The target is a bacterial killer protein, or possibly one domain of it. The site lies around its N-terminal stretch, a nearby helix and a strand toward the C-terminus, and the binder is a 115-residue nanobody.

Target sequence: MILSFKHKGLEKFYKTGSTAGIIVAHSAKLKRILARLNSSKTAQDMNIPGWNLHPLSGNLVNHWSVKVNGNWRITFKLENGHAEIVDYQDYH

Starting nanobody: EVQLVESGGGLVQAGESLRLSCAASGSDDSHLADGWYRQPPGKQREGVAAINVIGNTAYAESVKGRFAISKANAKNTVYLQMNSLRPEDTAVYYCKVVDGPDTYWGQGTQVTVSS

Structure prediction before any mutation:
């Protein structure tokens, strides 16, 4: 279950459907990623074809990334069956 | 800055009930505490119950069917109803909120369940 967000515009989109803080063209994909993440208990549950699930490196144990579109990613921490610190960022 | 205040703890007998409250201040209408955590004596802090921004709930296996989490958005308050308490439920109970990179914990409220 998603417990917290780092990205405030993404949180508002998740909570209310407002696209004011996200790229509107991403809204359908973001909705799918967030719905799947909310029902996910392990990183393997996010291993969907085309989403390019992979772990983040360094001291970011249990942090993962999935592809939204282009260079845009959703990142999150998975711990004890919950997703935290969900972020939405451009990797360029 | 968010401040969290827990209340409702105490000493009870096994099989009795308690209701914990977590009141948030300094936060606007966008964020309540995300749930309840506990630290048993000599052990690490563990998750007990969680509630998300759209009202979905989750529970630790050891408390399912006995504990219920709820919230009152108008009061910025999250509750934990604890029924059928057991000695192993003895812990300091905390609520938490994460705001960006920062984690805020309450002061904790002691729950002690005697046999």
């Amino acid at each position: 279950m998603i417990l917290s967000f780092k990205h405030k515009g993404l949180e508002k989109f998740y909570k209310t459907g407002s696209t004011a803080g996200i790229i509107v063209a991403h809204s359908a994909k973001l909705k799918r990623i967030l719905a799947r993440l909310n029902s996910s208990k392990t990183a393997q549950d996010m291993n969907i074809p085309g989403w390019n699930l992979h772990p983040l490196s360094g001291n970011l144990v249990n942090h993962w990334s999935v592809k939204v579109n282009g260079n845009w990613r959703i990142t999150f921490k998975l711990e004890n069956g919950h997703a935290e610190i969900v972020d939405y960022q451009d990797y360029h | 800055e968010v401040q969290l205040v827990e209340s409702g703890g105490g000493l009870v007998q096994a099989g009795e009930s308690l209701r914990l409250s977590c009141a948030a201040s300094g936060s606007d209408d966008s964020h309540l505490a995300d749930g309840w955590y506990r630290q048993p004596p000599g052990k690490q802090r563990e998750g007990v119950a969680a509630i998300n921004v759209i009202g979905n709930t989750a529970y630790a296996e050891s408390v399912k069917g006995r504990f219920a989490i709820s919230k009152a958005n108008a009061k910025n308050t999250v509750y934990l109803q604890m029924n059928s308490l057991r000695p192993e439920d003895t812990a300091v109970y905390y609520c938490k909120v994460v705001d960006g990179p920062d984690t805020y914990w309450g002061q904790g409220t002691q729950v002690t369940v005697s046999s």

Numbering is sequential along each chain, not by an antibody scheme. All structures and binding effects here were computed rather than measured.

In the starting model, the binder's CDR2 lay against target Met1, Tyr14 and Lys15, while its Lys96 and Asp99 in CDR3 formed salt bridges with target Glu84 and Lys8. Each variant was built on and compared with the baseline, the best design up to that point.

## Variant 1: Ser30Leu

Ser30Leu in the binder was predicted to weaken binding. Ser30 in CDR1 had only grazed target Lys15, and the variant could not be placed reliably. So faint a contact does not explain the loss.

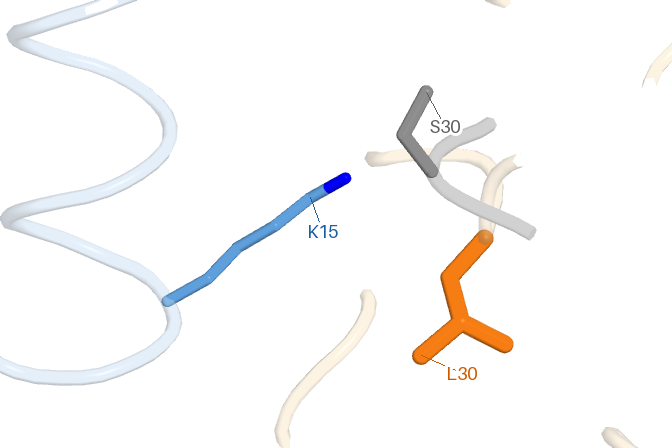
Ser30Leu near target Lys15, with the old side chain in gray, the new in orange and target residues in blue. Dashes in these pictures mark polar contacts in a single prediction; the text counts only contacts that most of the models share.

## Variant 2: Four swaps across the CDRs

Carrying Ser30Gly, Val53Glu, Asn56Ala and Asp99Glu, the binder was predicted to bind worse than the baseline. No dependable pose emerged. Glu53 put a charge where valine had packed against target Tyr14 and Lys15, and Ala56 could not keep asparagine's hydrogen bond to target Asn38. Either might have hurt, but neither was isolated.

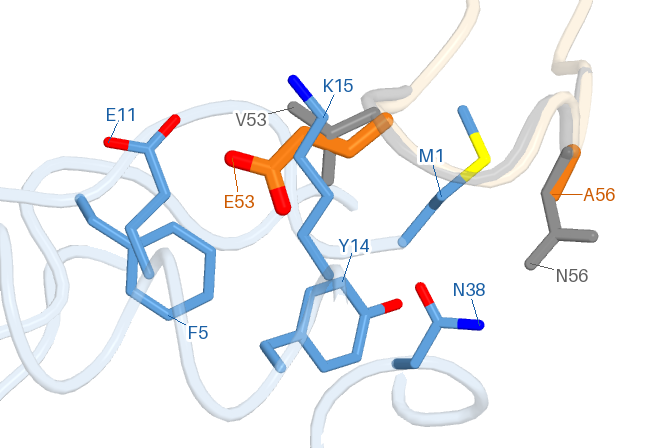
Val53Glu and Asn56Ala overlaid on the earlier pose, with target Met1, Tyr14, Lys15 and Asn38.

## Variant 3: Four mostly hydrophobic swaps

Asp29Tyr, Ile51Val, Asn56Ile and Gly100Trp together gave a looser predicted binder. Its placement was uncertain. Of the original residues, only Asn56 had been well engaged, with target Met1 and Asn38. Losing its amide is a plausible cause, as is the bulk of Trp100 near target Phe5 and Lys6.

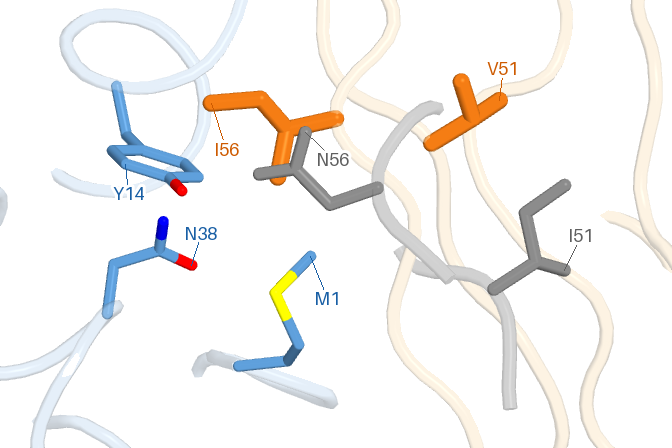
Asn56Ile and Ile51Val beside target Met1, Tyr14 and Asn38.

## Variant 4: Four swaps in CDR2

With Ile51Thr, Asn52Leu, Val53Ile and Thr57Ser, interaction with the target was predicted to be disfavored. The model settled on no clear arrangement. Binder Asn52 had hydrogen-bonded to target Tyr14 and Asn38, which a leucine side chain cannot do, though the other swaps may have contributed.

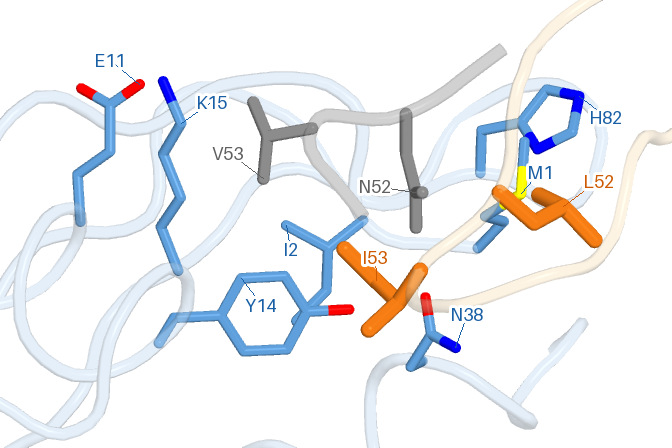
Val53Ile and Asn52Leu superimposed on the earlier pose, with target Met1, Tyr14, Lys15 and Asn38.

## Variant 5: Ile51Ala

Ile51Ala gave a worse binder in the prediction, with no trustworthy pose. Ile51 hardly reached target Met1, so direct contact explains little. This position usually faces into the nanobody's core, and shrinking it may have unsettled CDR2.

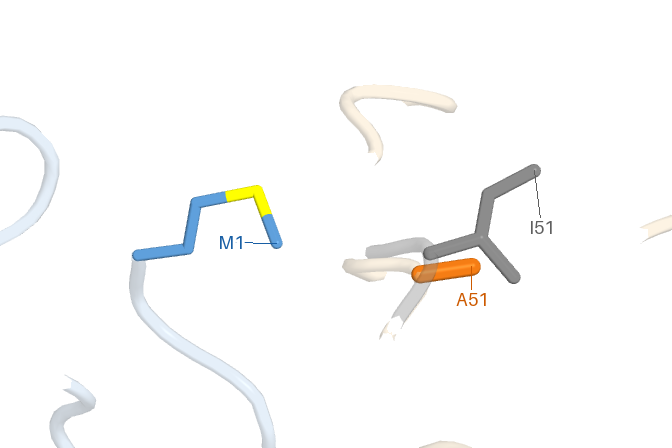
Ile51Ala next to target Met1.

## Variant 6: Four nonpolar swaps

Ser30Val, Asn52Leu, Ala58Val and Gly100Pro were predicted to weaken binding. The docking was again unresolved. The binder lost the Asn52 amide as in variant 4, but proline also restricted the CDR3 backbone, and valine added bulk near target Met1 and His82, so the cause stayed open.

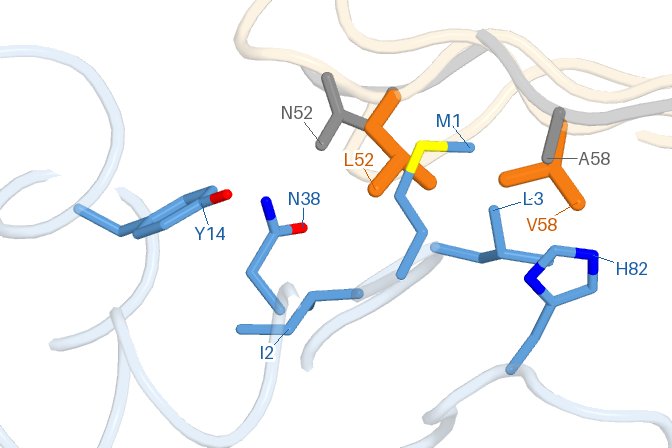
Asn52Leu and Ala58Val laid over the earlier pose, with target Met1, Tyr14, Asn38 and His82.

## Variant 7: His31Asp

Carrying His31Asp, the binder was expected to bind about as well as the baseline. Histidine had brushed target Glu11, whereas aspartate formed a salt bridge with target Lys15. Binder Ala33 and Gly100 also picked up contacts with target Leu3 and Ser4. These brought no clear gain, and the starting design remained the baseline.

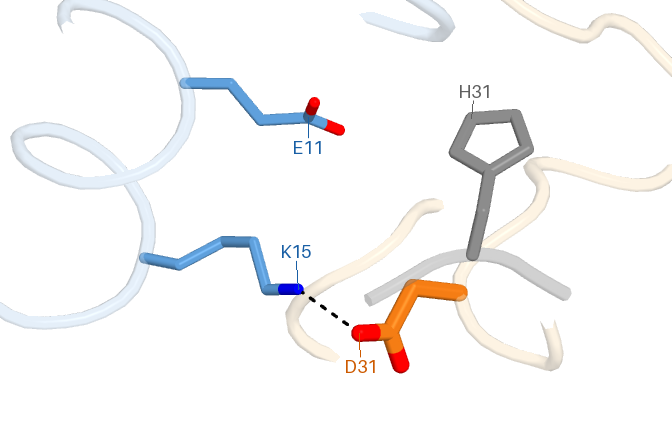
His31Asp with target Glu11 and Lys15.

## Variant 8: Asp34Leu

Asp34Leu produced a tighter predicted binder. Asp34 in CDR1 had packed against target Leu3 but sat close to the like charge of target Glu84. Leucine made no lasting contact, so the benefit probably came from removing that repulsion. Binder Tyr37 also gained packing against target Asn80. This became the baseline.

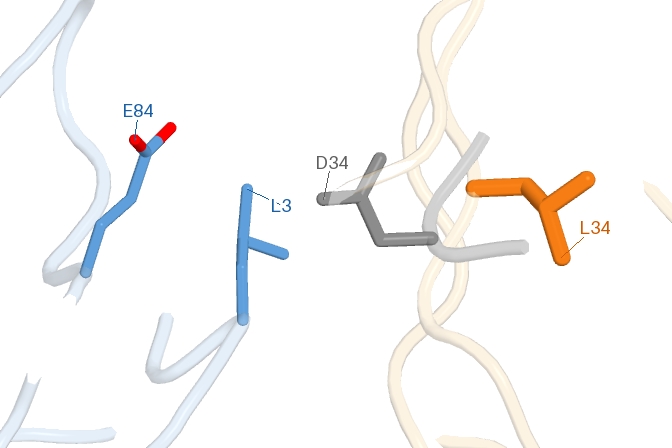
Asp34Leu with target Leu3 and Glu84.

## Variant 9: Asn52Ser

Under Asn52Ser, the modelled interaction was strongly disfavored. Asn52 had rested on target Met1 and hydrogen-bonded to Tyr14, Asn38 and the Ile2 backbone. The variant had no reliable pose, perhaps because the shorter serine could not span a network this baseline relied on.

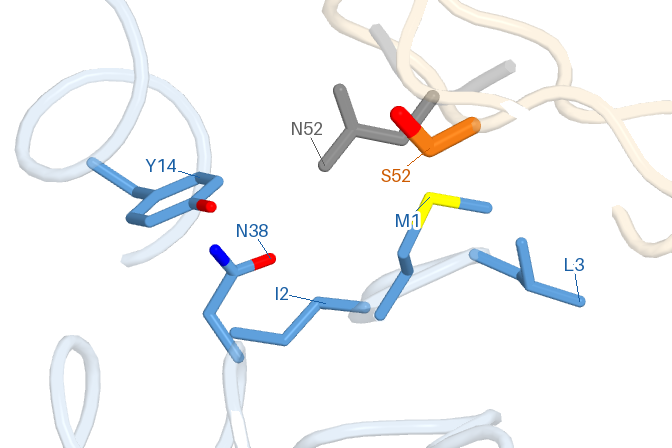
Asn52Ser among target Met1, Ile2, Tyr14 and Asn38.

## Variant 10: Four swaps in CDR2 and CDR3

Val53Ile, Ile54Phe, Asn56Asp and Thr103Ile gave a much worse predicted binder. It could not be docked with confidence. The first two enlarged side chains already lying against target Tyr14 and Lys15, and the third charged the hydrogen-bonding partner of target Asn38. Crowding at the helix is one possible explanation.

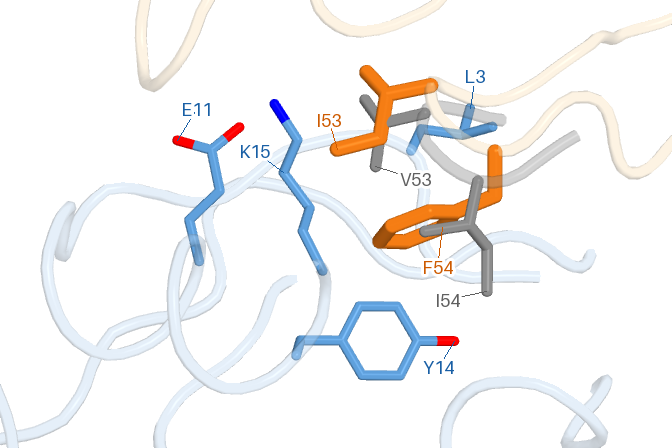
Val53Ile and Ile54Phe near target Glu11, Tyr14 and Lys15.

## Variant 11: Ile54Phe

Ile54Phe alone was predicted to weaken binding sharply, leaving the pose undetermined. Isoleucine had fitted against target Tyr14 and Lys15, where a rigid ring may be harder to accommodate. This swap could have been enough to account for variant 10.

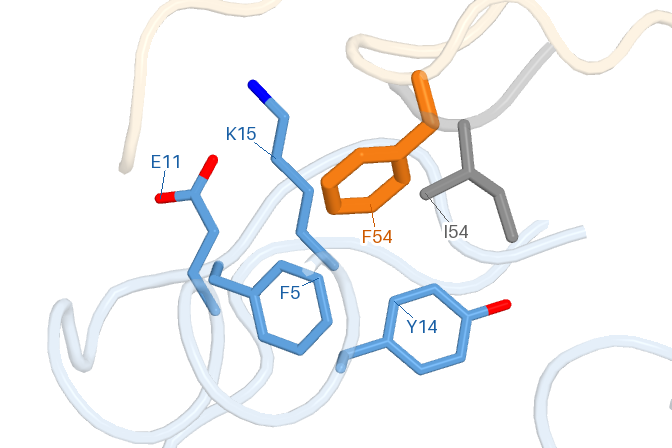
Ile54Phe beside target Phe5, Glu11, Tyr14 and Lys15.

## Variant 12: One swap in CDR2, three in CDR3

Carrying Asn52Ser, Val98Ile, Pro101Gly and Thr103Val, the binder was predicted to bind better than the baseline. Ser52 kept the packing on target Met1 but none of asparagine's hydrogen bonds. Binder Val53 gained a backbone-to-backbone hydrogen bond with target Ile2 and packing against Phe5, while binder Ala50 met target Leu3. Binder Asn56 lost its contacts, and Tyr37 left target Asn80.

In CDR3, Val98 had touched target Ser4 and Glu84, whereas Ile98 lay against Glu84 and Ile85. Gly101 and Val103 made little or no contact. Since Ser52 alone had fared badly, the CDR3 swaps apparently supported a different seating of CDR2, though none can be credited individually. All four were carried forward.

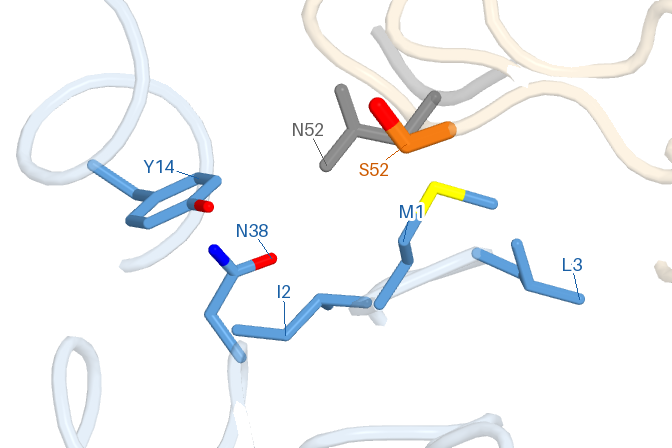
Asn52Ser with target Met1, Ile2, Leu3, Tyr14 and Asn38.

## Variant 13: Ile98Thr

Ile98Thr made a far looser binder in the model. Threonine touched target Ser4 but gave up Glu84 and Ile85. It is branched like isoleucine but smaller and polar, and probably offered too little hydrocarbon surface to that strand edge.

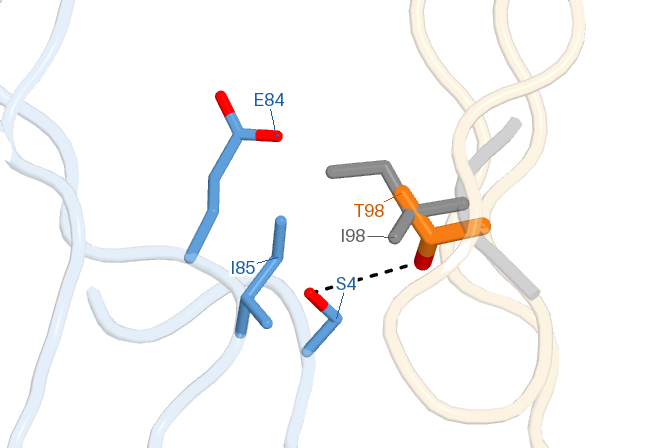
Ile98Thr with target Ser4, Glu84 and Ile85.

## Variant 14: Ser52Glu

With Ser52Glu, the predicted interaction was heavily disfavored. Serine had sat against target Met1, and the variant found no convincing pose. A long, charged side chain may not fit where CDR2 runs so close to the target's backbone.

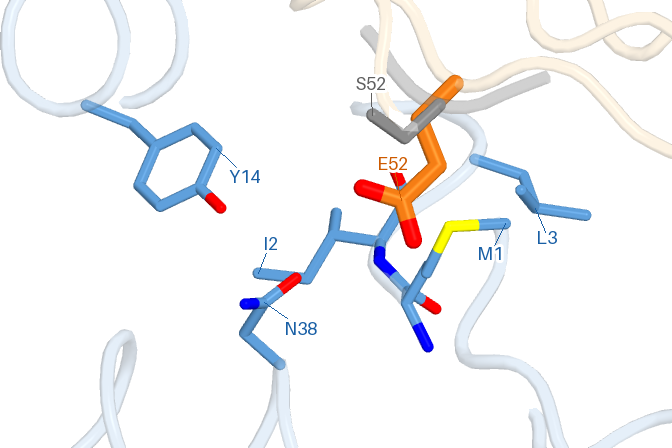
Ser52Glu overlaid on the earlier pose, with target Met1, Ile2 and Leu3.

## Variant 15: Ile98Trp

Ile98Trp gave a worse predicted binder. Tryptophan packed against target Leu3, Ser4 and Glu84 and hydrogen-bonded to Glu84, but lost Ile85. Binder Ala50 and Val53 also lost their recently gained contacts, including the backbone bond to target Ile2, suggesting that the large ring displaced CDR2.

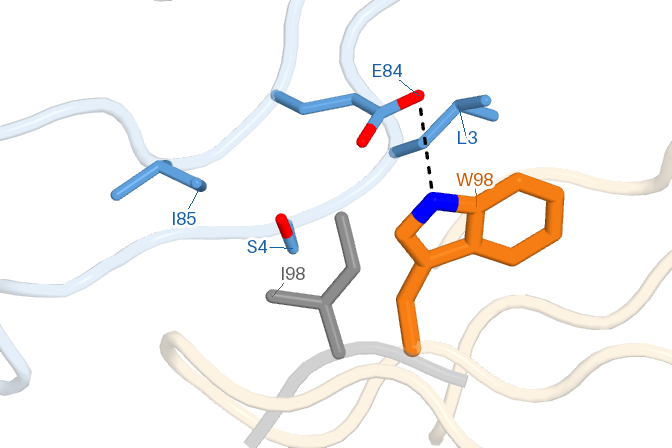
Ile98Trp with target Leu3, Ser4, Glu84 and Ile85.

## Variant 16: Ile98Leu

Ile98Leu was predicted to weaken binding greatly. Leucine reached target Leu3, Ser4 and Glu84 but, like threonine and tryptophan, missed Ile85. As it matches isoleucine in size and is similarly hydrophobic, shape seems to matter here.

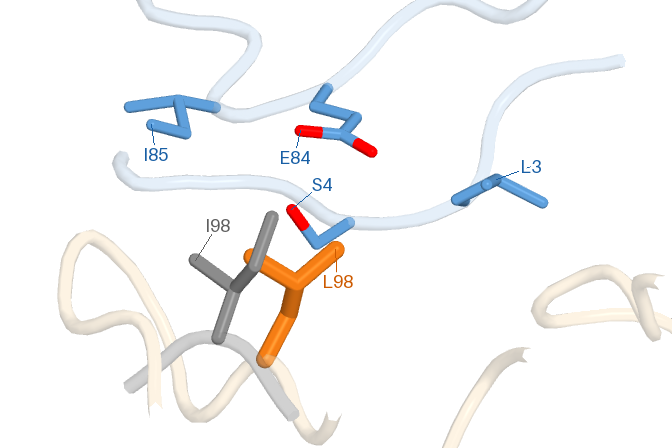
Ile98Leu with target Leu3, Ser4, Glu84 and Ile85.

## Variant 17: His31Asp

Carrying His31Asp, the binder was expected to bind better than the baseline. His31 had no steady partner in this background, while aspartate bridged to target Lys15 despite the nearby negative charge of Glu11. The same bridge had brought no clear gain in variant 7, so its value presumably depended on the intervening swaps. This became the baseline.

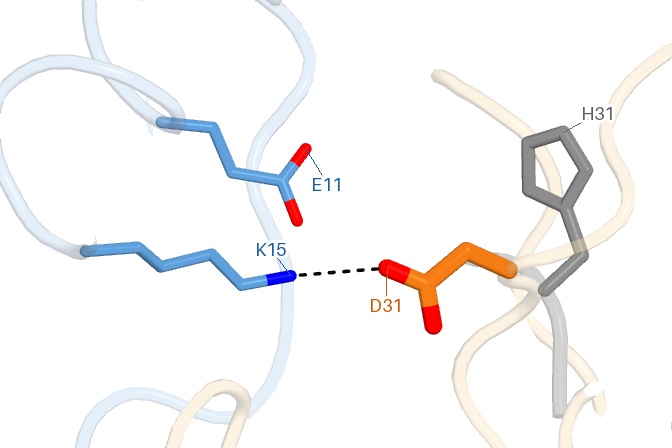
His31Asp with target Glu11 and Lys15.

## Variant 18: Ile54Phe

Ile54Phe yielded a much looser predicted binder. Isoleucine had packed on target Tyr14, and the ring spread across Phe5, Glu11, Tyr14 and Lys15. However, binder Asp31 lost its salt bridge, Ser52 moved from target Met1 to Leu3, and Val53's backbone bond slipped from target Ile2 to Leu3. The ring apparently pushed CDR2 out of register.

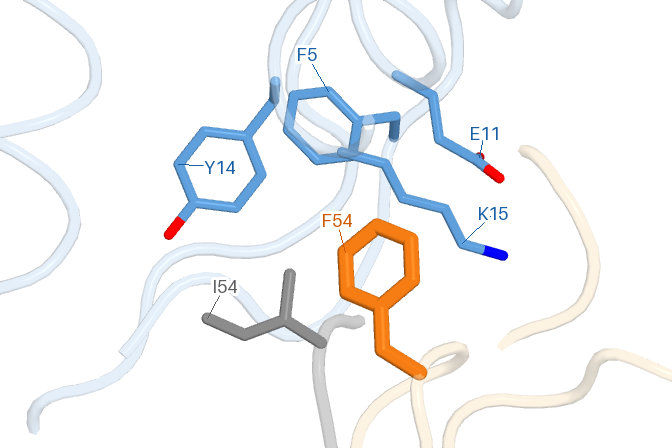
Ile54Phe with target Phe5, Glu11, Tyr14 and Lys15.

## The resulting design

The best design was variant 17, carrying His31Asp, Asp34Leu, Asn52Ser, Val98Ile, Pro101Gly and Thr103Val. It was predicted to bind far better than the start, with moderate confidence in the modelled interface.

Final sequence: EVQLVESGGGLVQAGESLRLSCAASGSDDSDLALGWYRQPPGKQREGVAAISVIGNTAYAESVKGRFAISKANAKNTVYLQMNSLRPEDTAVYYCKVIDGGDVYWGQGTQVTVSS

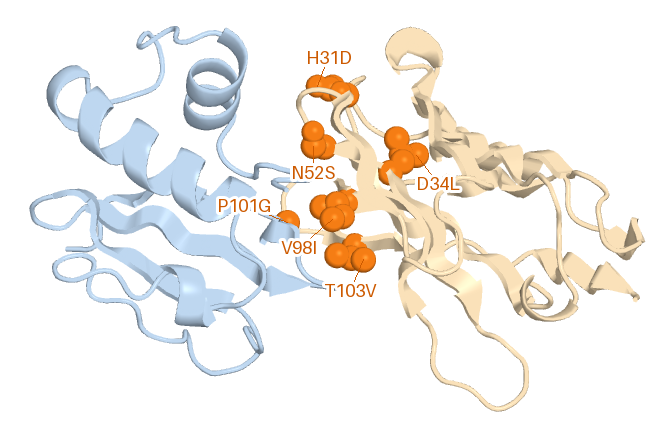
The final complex, with the target pale blue, the binder pale orange and side chains changed from the start as orange spheres.

## What this target wants

The predictions favor a CDR2 lying closely along the target's N-terminus. Binder Val53 paired with the Ile2 backbone and packed against Leu3, Ser4, Phe5 and Tyr14. Small side chains flanked it, with Ala50 on target Leu3, and Ser52 and Ala58 on target Met1, although serine was favored only alongside the CDR3 swaps. Isoleucine was preferred at binder position 54, against target Tyr14, and at 98, against target Glu84 and Ile85.

They also favor complementary charges around that core: binder Asp29 to target Lys8, Asp31 to Lys15 and Lys96 to Glu84, with an uncharged residue at binder position 34.

The things to avoid in the binder are an acid facing target Glu84, glutamate at 52, phenylalanine at 54, and threonine, leucine or tryptophan at 98. On the starting design, Leu30 and Ala51 were also disfavored. Larger side chains that touched more of the target were still predicted to bind worse when they disturbed CDR2's backbone pairing.